The target was a DUF3109 family protein from Emticicia: MNNHKLLILASCAYGYIGKCQCCEKYNLVFNNQLFIFSEDDLRQFRVIFEDEKTIFEAGELCCNGRTMGMRTPMNNFYLMFTPKELEHFRNMLDDTFVMIEVNKVLQY

The starting design was a minibinder of 79 residues: GPPEYELVPVKVKLKKAKKPRTVKFLVDKDDDVVEPFMPGMKIGNPTPNPNASPEDKAELRELVRAAKSGDPKVLELPN

The predicted pose of the binder on its target:
């Protein structure tokens, strides 16, 4: 009987990032969104997220107060955040990478 | 039994990050790190880590002792 355990690496009010211990994939849950990444894809996502042209401010009437946008490789698909959501998302992502490297030192 | 473990905050800096972040380590009475504290963990039932090298254990102990003594050091990691 398989019991898929997530090692939770970081969390915030809107979700978490965990590593599936049987398939080595990372799950990022944020609001109603689920991203599933290999470690390499997660690292590339970090590179994209931190690119200076990725995050932009939309107009104040946009998207029910989600005025912070993230460009994606699909030119017709944007992720939208409130400023508070984006702050939490950024911190959660940063904490995750710290925990990944700490766990490697401890060999978890 | 009495609690034998404590949480010690340690600053960790990834080479590519702009600033350090804090990780809480679960440490035993000898200041040896048992595991990083992660969301949902119960302190009273730690999982020992038999795979960490003696060198890594010694480095982590010194970081814990520095943090407890009020002279915190930063753990530098390569990514």
């Amino acid at each position: 009987m398989n019991n898929h355990k997530l090692l939770i690496l970081a969390s915030c009010a809107y979700g978490y990032i965990g590593k599936c211990q049987c398939c080595e994939k990372y799950n990022l849950v944020f609001n109603n969104q689920l991203f599933i990444f290999s470690e390499d894809d997660l690292r590339q996502f970090r590179v994209i997220f931190e690119d200076e042209k990725t995050i932009f401010e939309a107009g104040e009437l946009c998207c029910n107060g989600r005025t912070m946008g993230m460009r994606t490789p699909m030119n017709n698909f944007y992720l939208m955040f409130t400023p508070k959501e984006l702050e939490h998302f950024r911190n959660m992502l940063d904490d995750t990478f710290v925990m990944i490297e700490v766990n490697k030192v401890l060999q978890y | 039994g009495p609690p034998e473990y404590e949480l010690v905050p340690v600053k960790v800096k990834l080479k590519k990050a702009k600033k350090p972040r804090t990780v809480k380590f679960l440490v035993d009475k000898d200041d040896d790190v048992v595991e990083p504290f992660m969301p949902g963990m119960k302190i009273g039932n730690p999982t020992p880590n038999p795979n960490a090298s003696p060198e890594d254990k010694a480095e982590l102990r010194e970081l814990v002792r520095a943090a407890k003594s009020g002279d915190p050091k930063v753990l530098e990691l390569p990514n």

The site lay mainly along the target's C-terminal helix. Target residues F97, V98, M99, V102, V105 and L106 formed a hydrophobic surface, bordered by N91, D94, D95 and E101 and followed by the terminal Q107 and Y108. A target strand spanning I8 to S11 lay nearby. The binder covered the helix with strand residues, including V12, L14, F25, P36 and L77, while its loops reached the edges of the site. All structures and binding effects described here were predicted by computation, and none was measured.

The first variant combined R21L and E35I. Binder R21 had formed salt bridges with target D94 and D95, a hydrogen bond to N91 and a contact with V98, while binder E35 had hydrogen-bonded to target Y108. Predicted affinity decreased sharply, and the binder could not be placed reliably. Stripping polar contacts from both ends of the site was a plausible cause, although the two mutations were not separated. The starting sequence remained the working design.

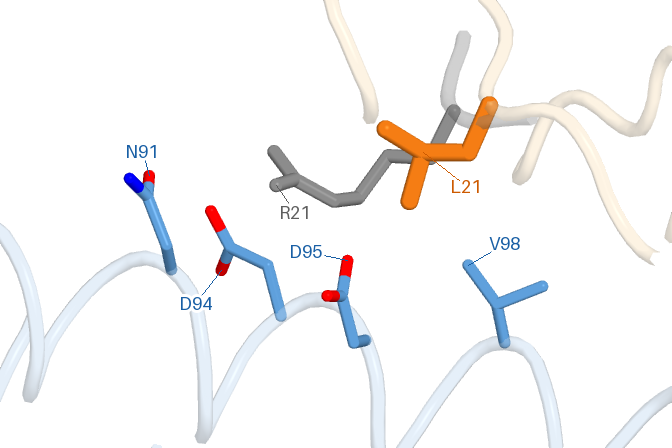
R21L is shown with the old side chain in gray, the new one in orange, and target N91, D94, D95 and V98 in blue. Each close-up shows one of several predicted models, with close polar atoms joined by dashes; some don't hold up in repeat predictions, and the text doesn't count them.

L14F changed a binder leucine that rested against target F97, V98 and E101. By the model, this variant was much less likely to bind. No dependable arrangement of the complex emerged, so it could only be inferred that the larger, rigid ring did not fit the space occupied by leucine.

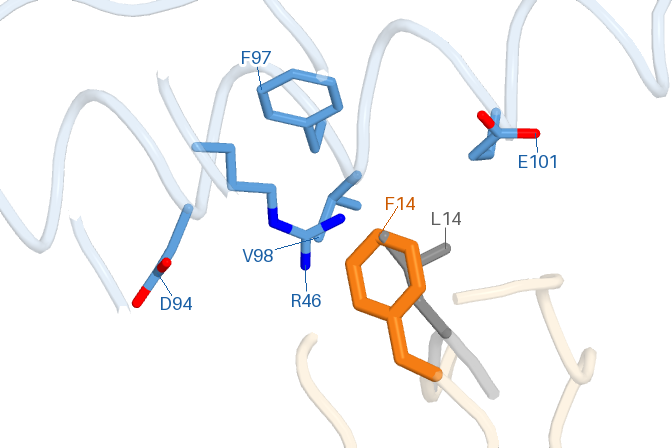
L14F is shown with target R46, D94, F97, V98 and E101.

P39L replaced a binder loop proline that lay against I8 and A10 of the target strand. The modelled interface deteriorated. The leucine only grazed target S11, and although binder V23 and M41 gained contacts, binder R21 stopped packing against target D95. The proline may have held its loop in a shape suited to the strand.

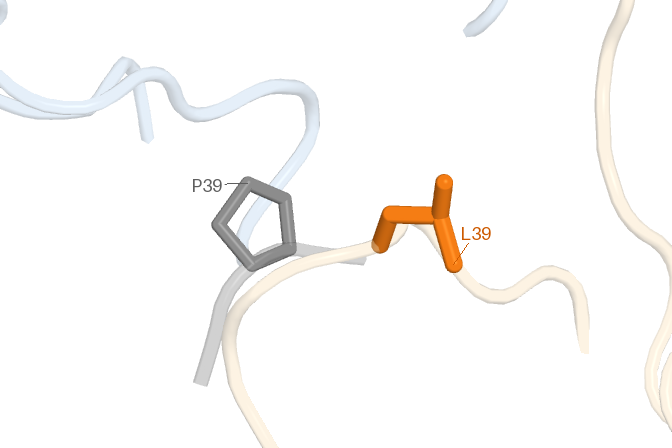
P39L is shown with the earlier binder superimposed on the new pose.

E35Q exchanged an acid for an amide at the binder strand position that packed against and hydrogen-bonded to target Y108. Predicted binding was improved, and the variant became the working design. Glutamine kept both interactions, so the contacts alone did not explain the gain. Removing a negative charge near the target's C-terminal carboxylate may have relieved repulsion.

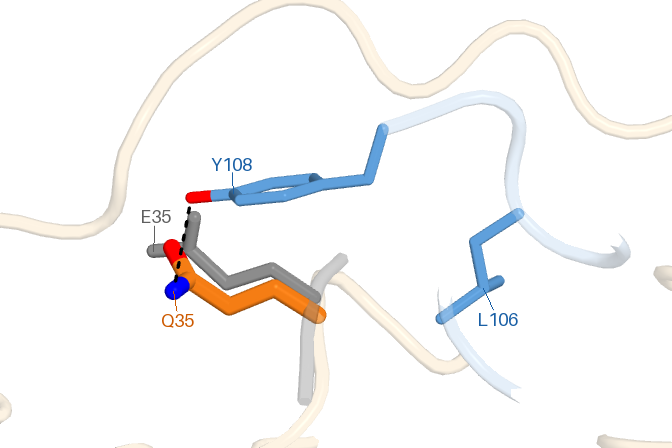
E35Q is shown beside target L106 and Y108.

L14M placed methionine at the binder position touching target F97, V98 and E101. Predicted affinity decreased greatly. Methionine reached V98 and E101 but not F97, and binder R21 lost its hydrogen bond to target N91 and its packing against D95. Together with L14F, this suggested that hydrophobicity was not enough here and that the branched shape of leucine mattered.

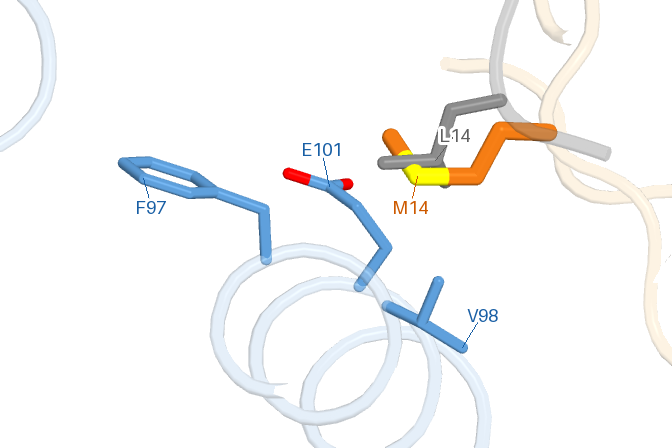
L14M is shown against target F97, V98 and E101.

N51L altered a binder loop residue whose backbone, in the working design, hydrogen-bonded to the backbone of target L106. The mutation was expected to hurt. Leucine packed against target Q107, and the backbone bond disappeared. A side chain can influence where its main chain lies, and the new nonpolar contact may have drawn the loop out of position.

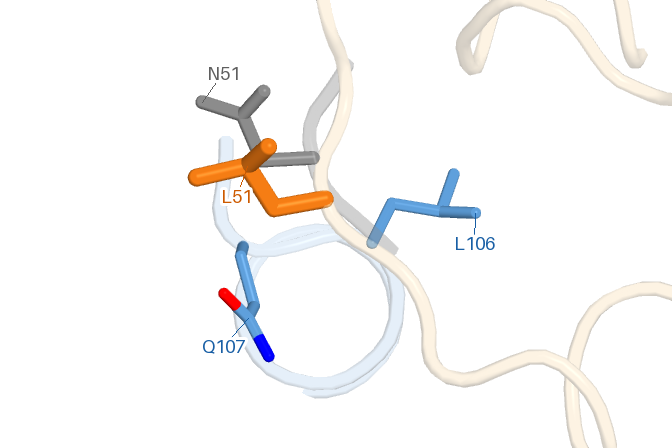
N51L is shown near target L106 and Q107.

P50A and N51K were then made together in the same loop. Binder P50 had only brushed target L106, while N51 supplied the backbone bond. The modelled interface improved, and both mutations joined E35Q in the working design. A50 packed against target L106, and K51 preserved the bond. Binder N49 also gained contact with target Y108, and binder N79 with target R43 and R46. Removing the proline may have let the loop settle closer, but neither mutation could be credited alone.

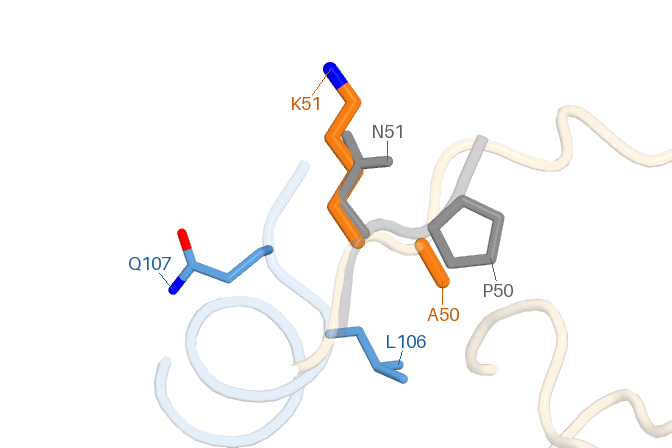
P50A and N51K are shown with target L106 and Q107.

P48L changed a binder loop proline that had no consistent contact with the target. Predicted binding was essentially unchanged, and the mutation was not kept. Leucine reached target Y108, but binder N49 lost its contact with that tyrosine and binder A50 lost target L106. The gain and the losses apparently cancelled.

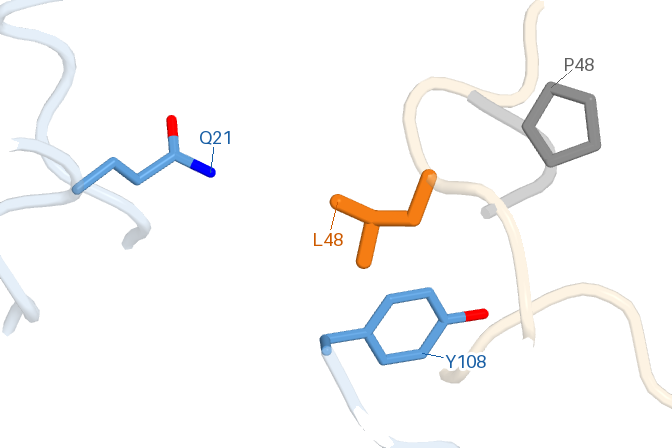
P48L is shown with target Q21 and Y108, with the earlier binder superimposed on the new pose.

P78A replaced the binder's penultimate residue, which made only glancing contact with target E101. Predicted affinity decreased. Alanine touched E101 just as lightly, but the adjacent binder N79 lost its hydrogen bonds to target E101 and R46 and its packing against R43. The rigid proline probably contributed by positioning its neighbor.

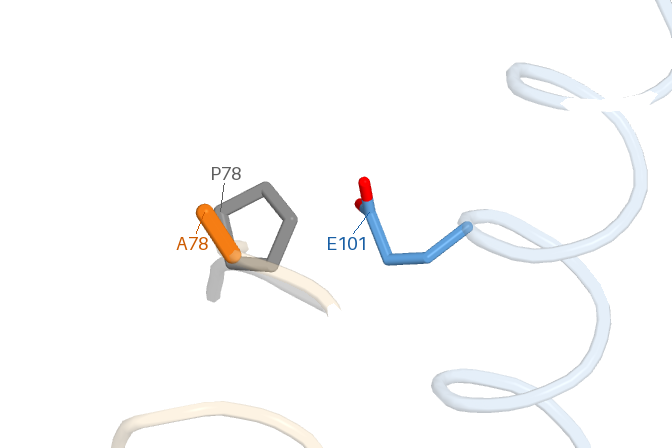
P78A is shown beside target E101.

P36A removed a proline from a binder strand, where it packed against target M99, V102 and L106. This variant was more likely to bind, by the model, and was carried forward. Alanine only skimmed those three residues, and the surrounding contacts shifted. Binder T47 gained a backbone hydrogen bond to target Y108, and binder M38 and M41 met target D95 and I8, respectively, while binder R21, M38 and P39 gave up some packing. A smaller, less constrained residue may have allowed the neighboring loops to seat better.

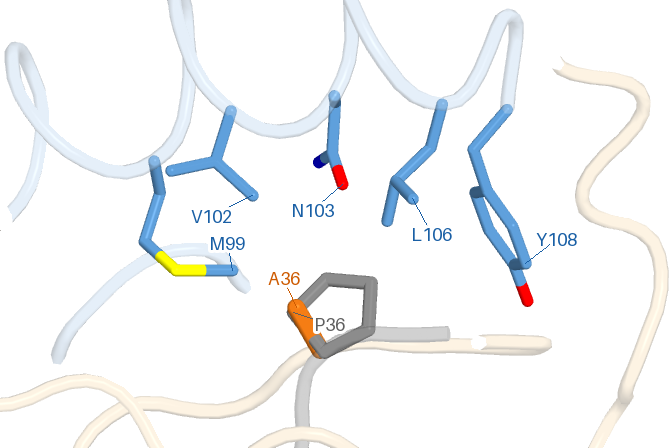
P36A is shown facing target M99, V102, N103, L106 and Y108.

A36F and A52L enlarged two binder alanines. A36 lay lightly against target M99, V102 and L106, whereas A52 packed against L106 and shared a backbone hydrogen bond with it. The modelled interface deteriorated markedly. F36 packed against target M99, V102, N103 and L106, but L52 lacked the backbone bond. Binder F25 also lost target V102, and binder Q35 and T47 lost hydrogen bonds to target Y108. Added bulk at either position may have wedged these contacts apart.

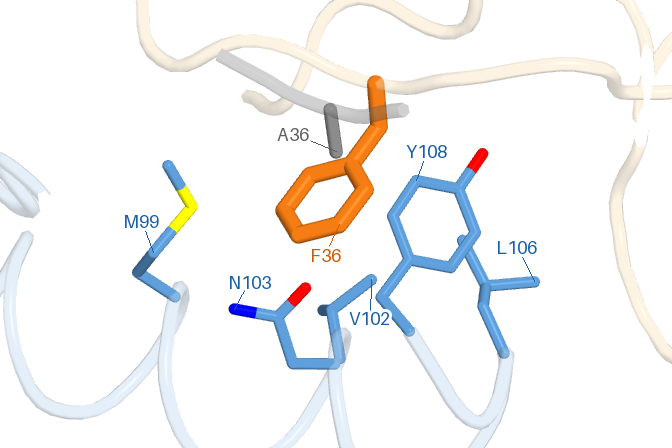
A36F is shown among target M99, V102, N103, L106 and Y108.

Another variant paired K51I with L77E. Binder K51 had made the backbone bond to target L106, and binder L77 had packed against target E101, V102 and V105. Predicted binding was severely reduced, with no trustworthy pose for the complex. A carboxylate beside two valines and another glutamate was a likely liability, although isoleucine at position 51 could also have contributed.

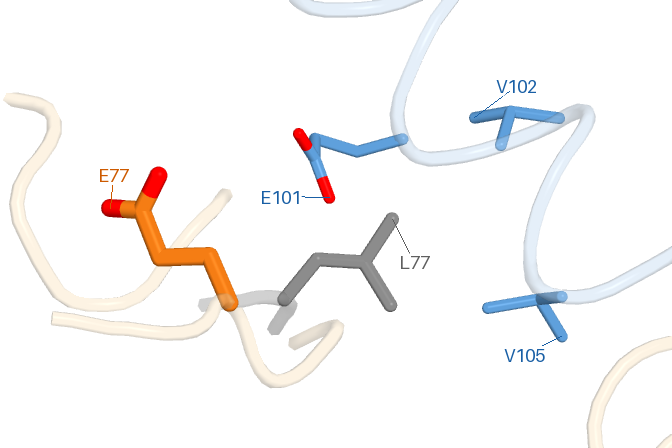
L77E is shown with target E101, V102 and V105, with the variant superimposed on the earlier design's pose.

R21K and T47V were introduced together. Binder R21 bridged to target D94 and D95 and hydrogen-bonded to N91, while binder T47 bonded to target Y108 through both backbone and side chain. Predicted affinity stayed about the same, and neither mutation was adopted. Lysine kept the N91 bond and the D95 salt bridge and packed against both aspartates, though it no longer bridged to D94. Valine kept only the backbone bond. A positive charge at 21 and the main chain at 47 seemed to supply most of what was needed.

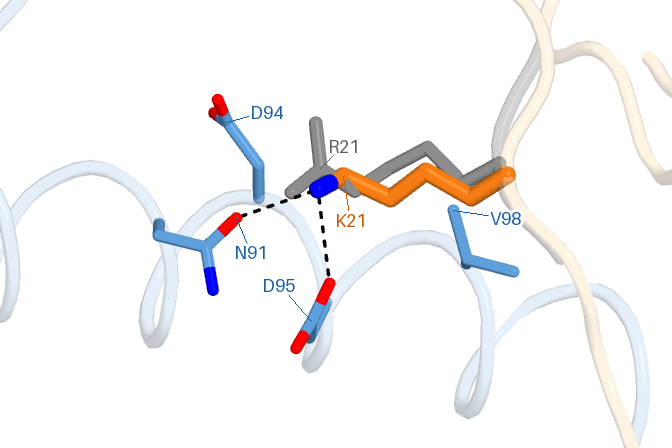
R21K is shown with target N91, D94, D95 and V98.

A50W and S53V changed the binder loop in which A50 packed against target L106 and S53 grazed target Q107. The pair was expected to hurt. Tryptophan found no stable contact, valine remained marginal, and binder K51 and A52 both lost their backbone bonds to target L106. New packing by binder A52, P54 and L60 evidently did not compensate. The loop may have rearranged to accommodate the large indole ring.

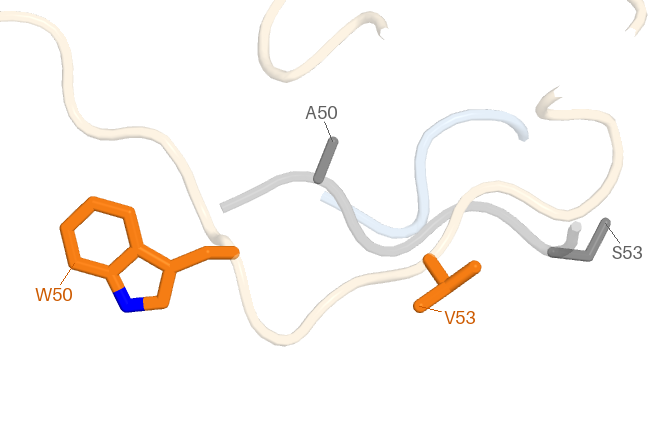
A50W and S53V are shown with the earlier binder superimposed on the new pose.

A52F altered only the binder alanine that both packed against target L106 and bonded to its backbone. Predicted binding was reduced. Phenylalanine retained the packing but lost the hydrogen bond, just as leucine had at this position. A small side chain probably allowed the two backbones to approach closely.

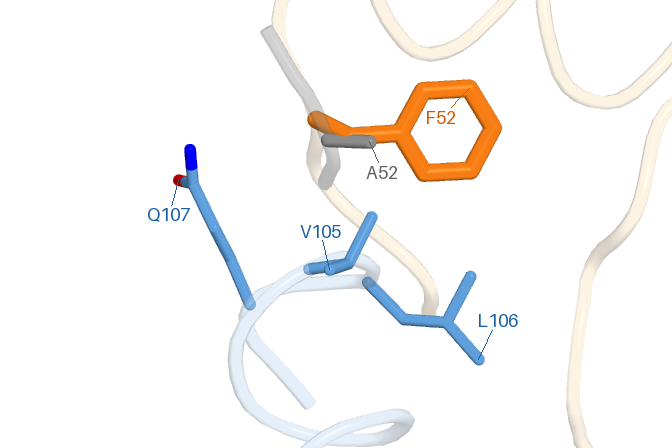
A52F is shown near target V105, L106 and Q107.

V34M lengthened a binder strand residue that by then scarcely touched target Y108. The mutation was expected neither to help nor to hurt, and valine was retained. Methionine made equally little contact, suggesting that this side chain contributed little to the interface.

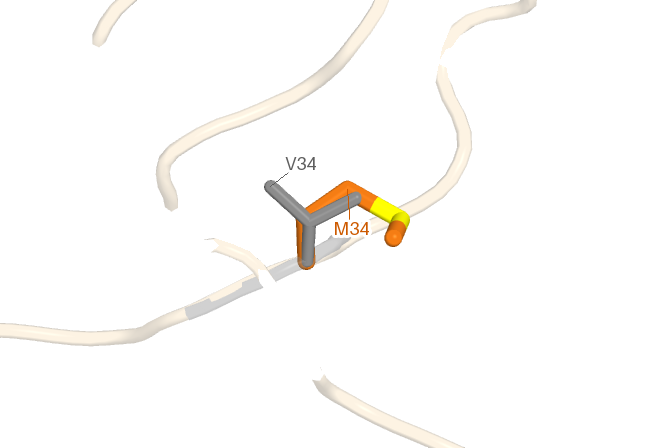
V34M is shown on the binder.

Q35L and A36I changed adjacent binder strand residues. Q35 had packed against and hydrogen-bonded to target Y108, and A36 had lightly touched target M99, V102 and L106. By the model, the variant was far less likely to bind, and it had no well-defined position on the target. Leucine could not supply the side-chain hydrogen bond, and isoleucine may have crowded the helix, so either or both could have been responsible.

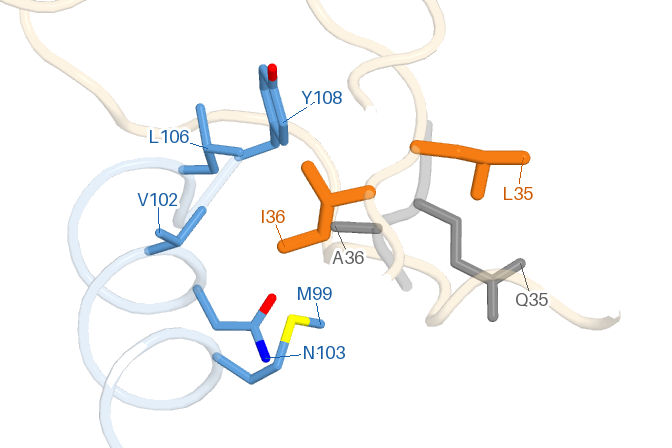
Q35L and A36I are shown with target M99, V102, N103, L106 and Y108.

M38K put a charge on a binder loop residue that lay against target D95 and M99. Predicted affinity decreased. Lysine formed a salt bridge with D95 and touched target A10 but lost M99, which binder V23 now contacted. The new ion pair probably did not repay the loss of methionine's nonpolar packing, particularly as binder R21 already offered D95 a partner.

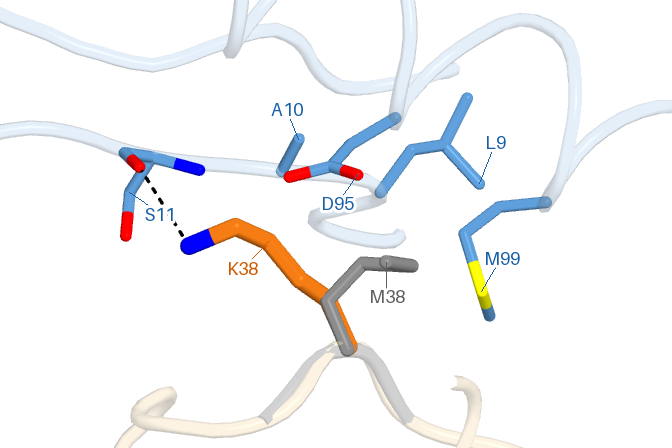
M38K is shown with target L9, A10, S11, D95 and M99.

K51R exchanged one basic residue for another where the binder backbone bonded to target L106. Predicted binding was effectively unchanged, and lysine stayed. Arginine preserved the bond, as asparagine and lysine had, consistent with a position that accepted several polar side chains.

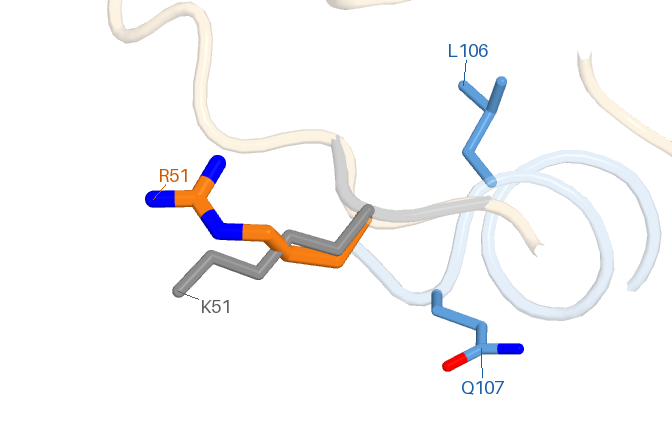
K51R is shown beside target L106 and Q107.

The best design overall carried E35Q, P36A, P50A and N51K. Its complex was modelled with confidence, and its predicted binding was greatly improved over the start. Its sequence was: GPPEYELVPVKVKLKKAKKPRTVKFLVDKDDDVVQAFMPGMKIGNPTPNAKASPEDKAELRELVRAAKSGDPKVLELPN

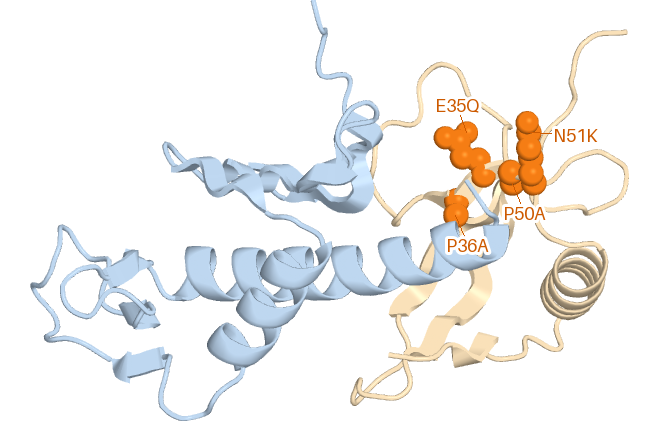
The final complex is shown with the target in pale blue, the binder in pale orange, and the side chains that differ from the start as orange spheres.

Against this target, the predictions favored a closely fitted hydrophobic surface over the C-terminal helix, supplied by binder V12, L14, F25, V33, M38 and L77. Leucine was preferred to phenylalanine or methionine at 14, and variants that put a charge at 38 or 77 fared worse. At one end of the site, the models favored a basic residue at binder position 21, facing target D94 and D95. At the other, they favored a neutral hydrogen-bonding glutamine at binder position 35, facing target Y108.

The predictions also favored backbone hydrogen bonds from binder position 47 to target Y108 and from binder positions 51 and 52 to target L106. These went with alanine at binder positions 36, 50 and 52 and a polar residue at 51, while proline at 78 appeared to support the contacts of binder N79. The changes to avoid were bulk at those small positions, charge within the hydrophobic surface, and new packing gained at the expense of the backbone bonds.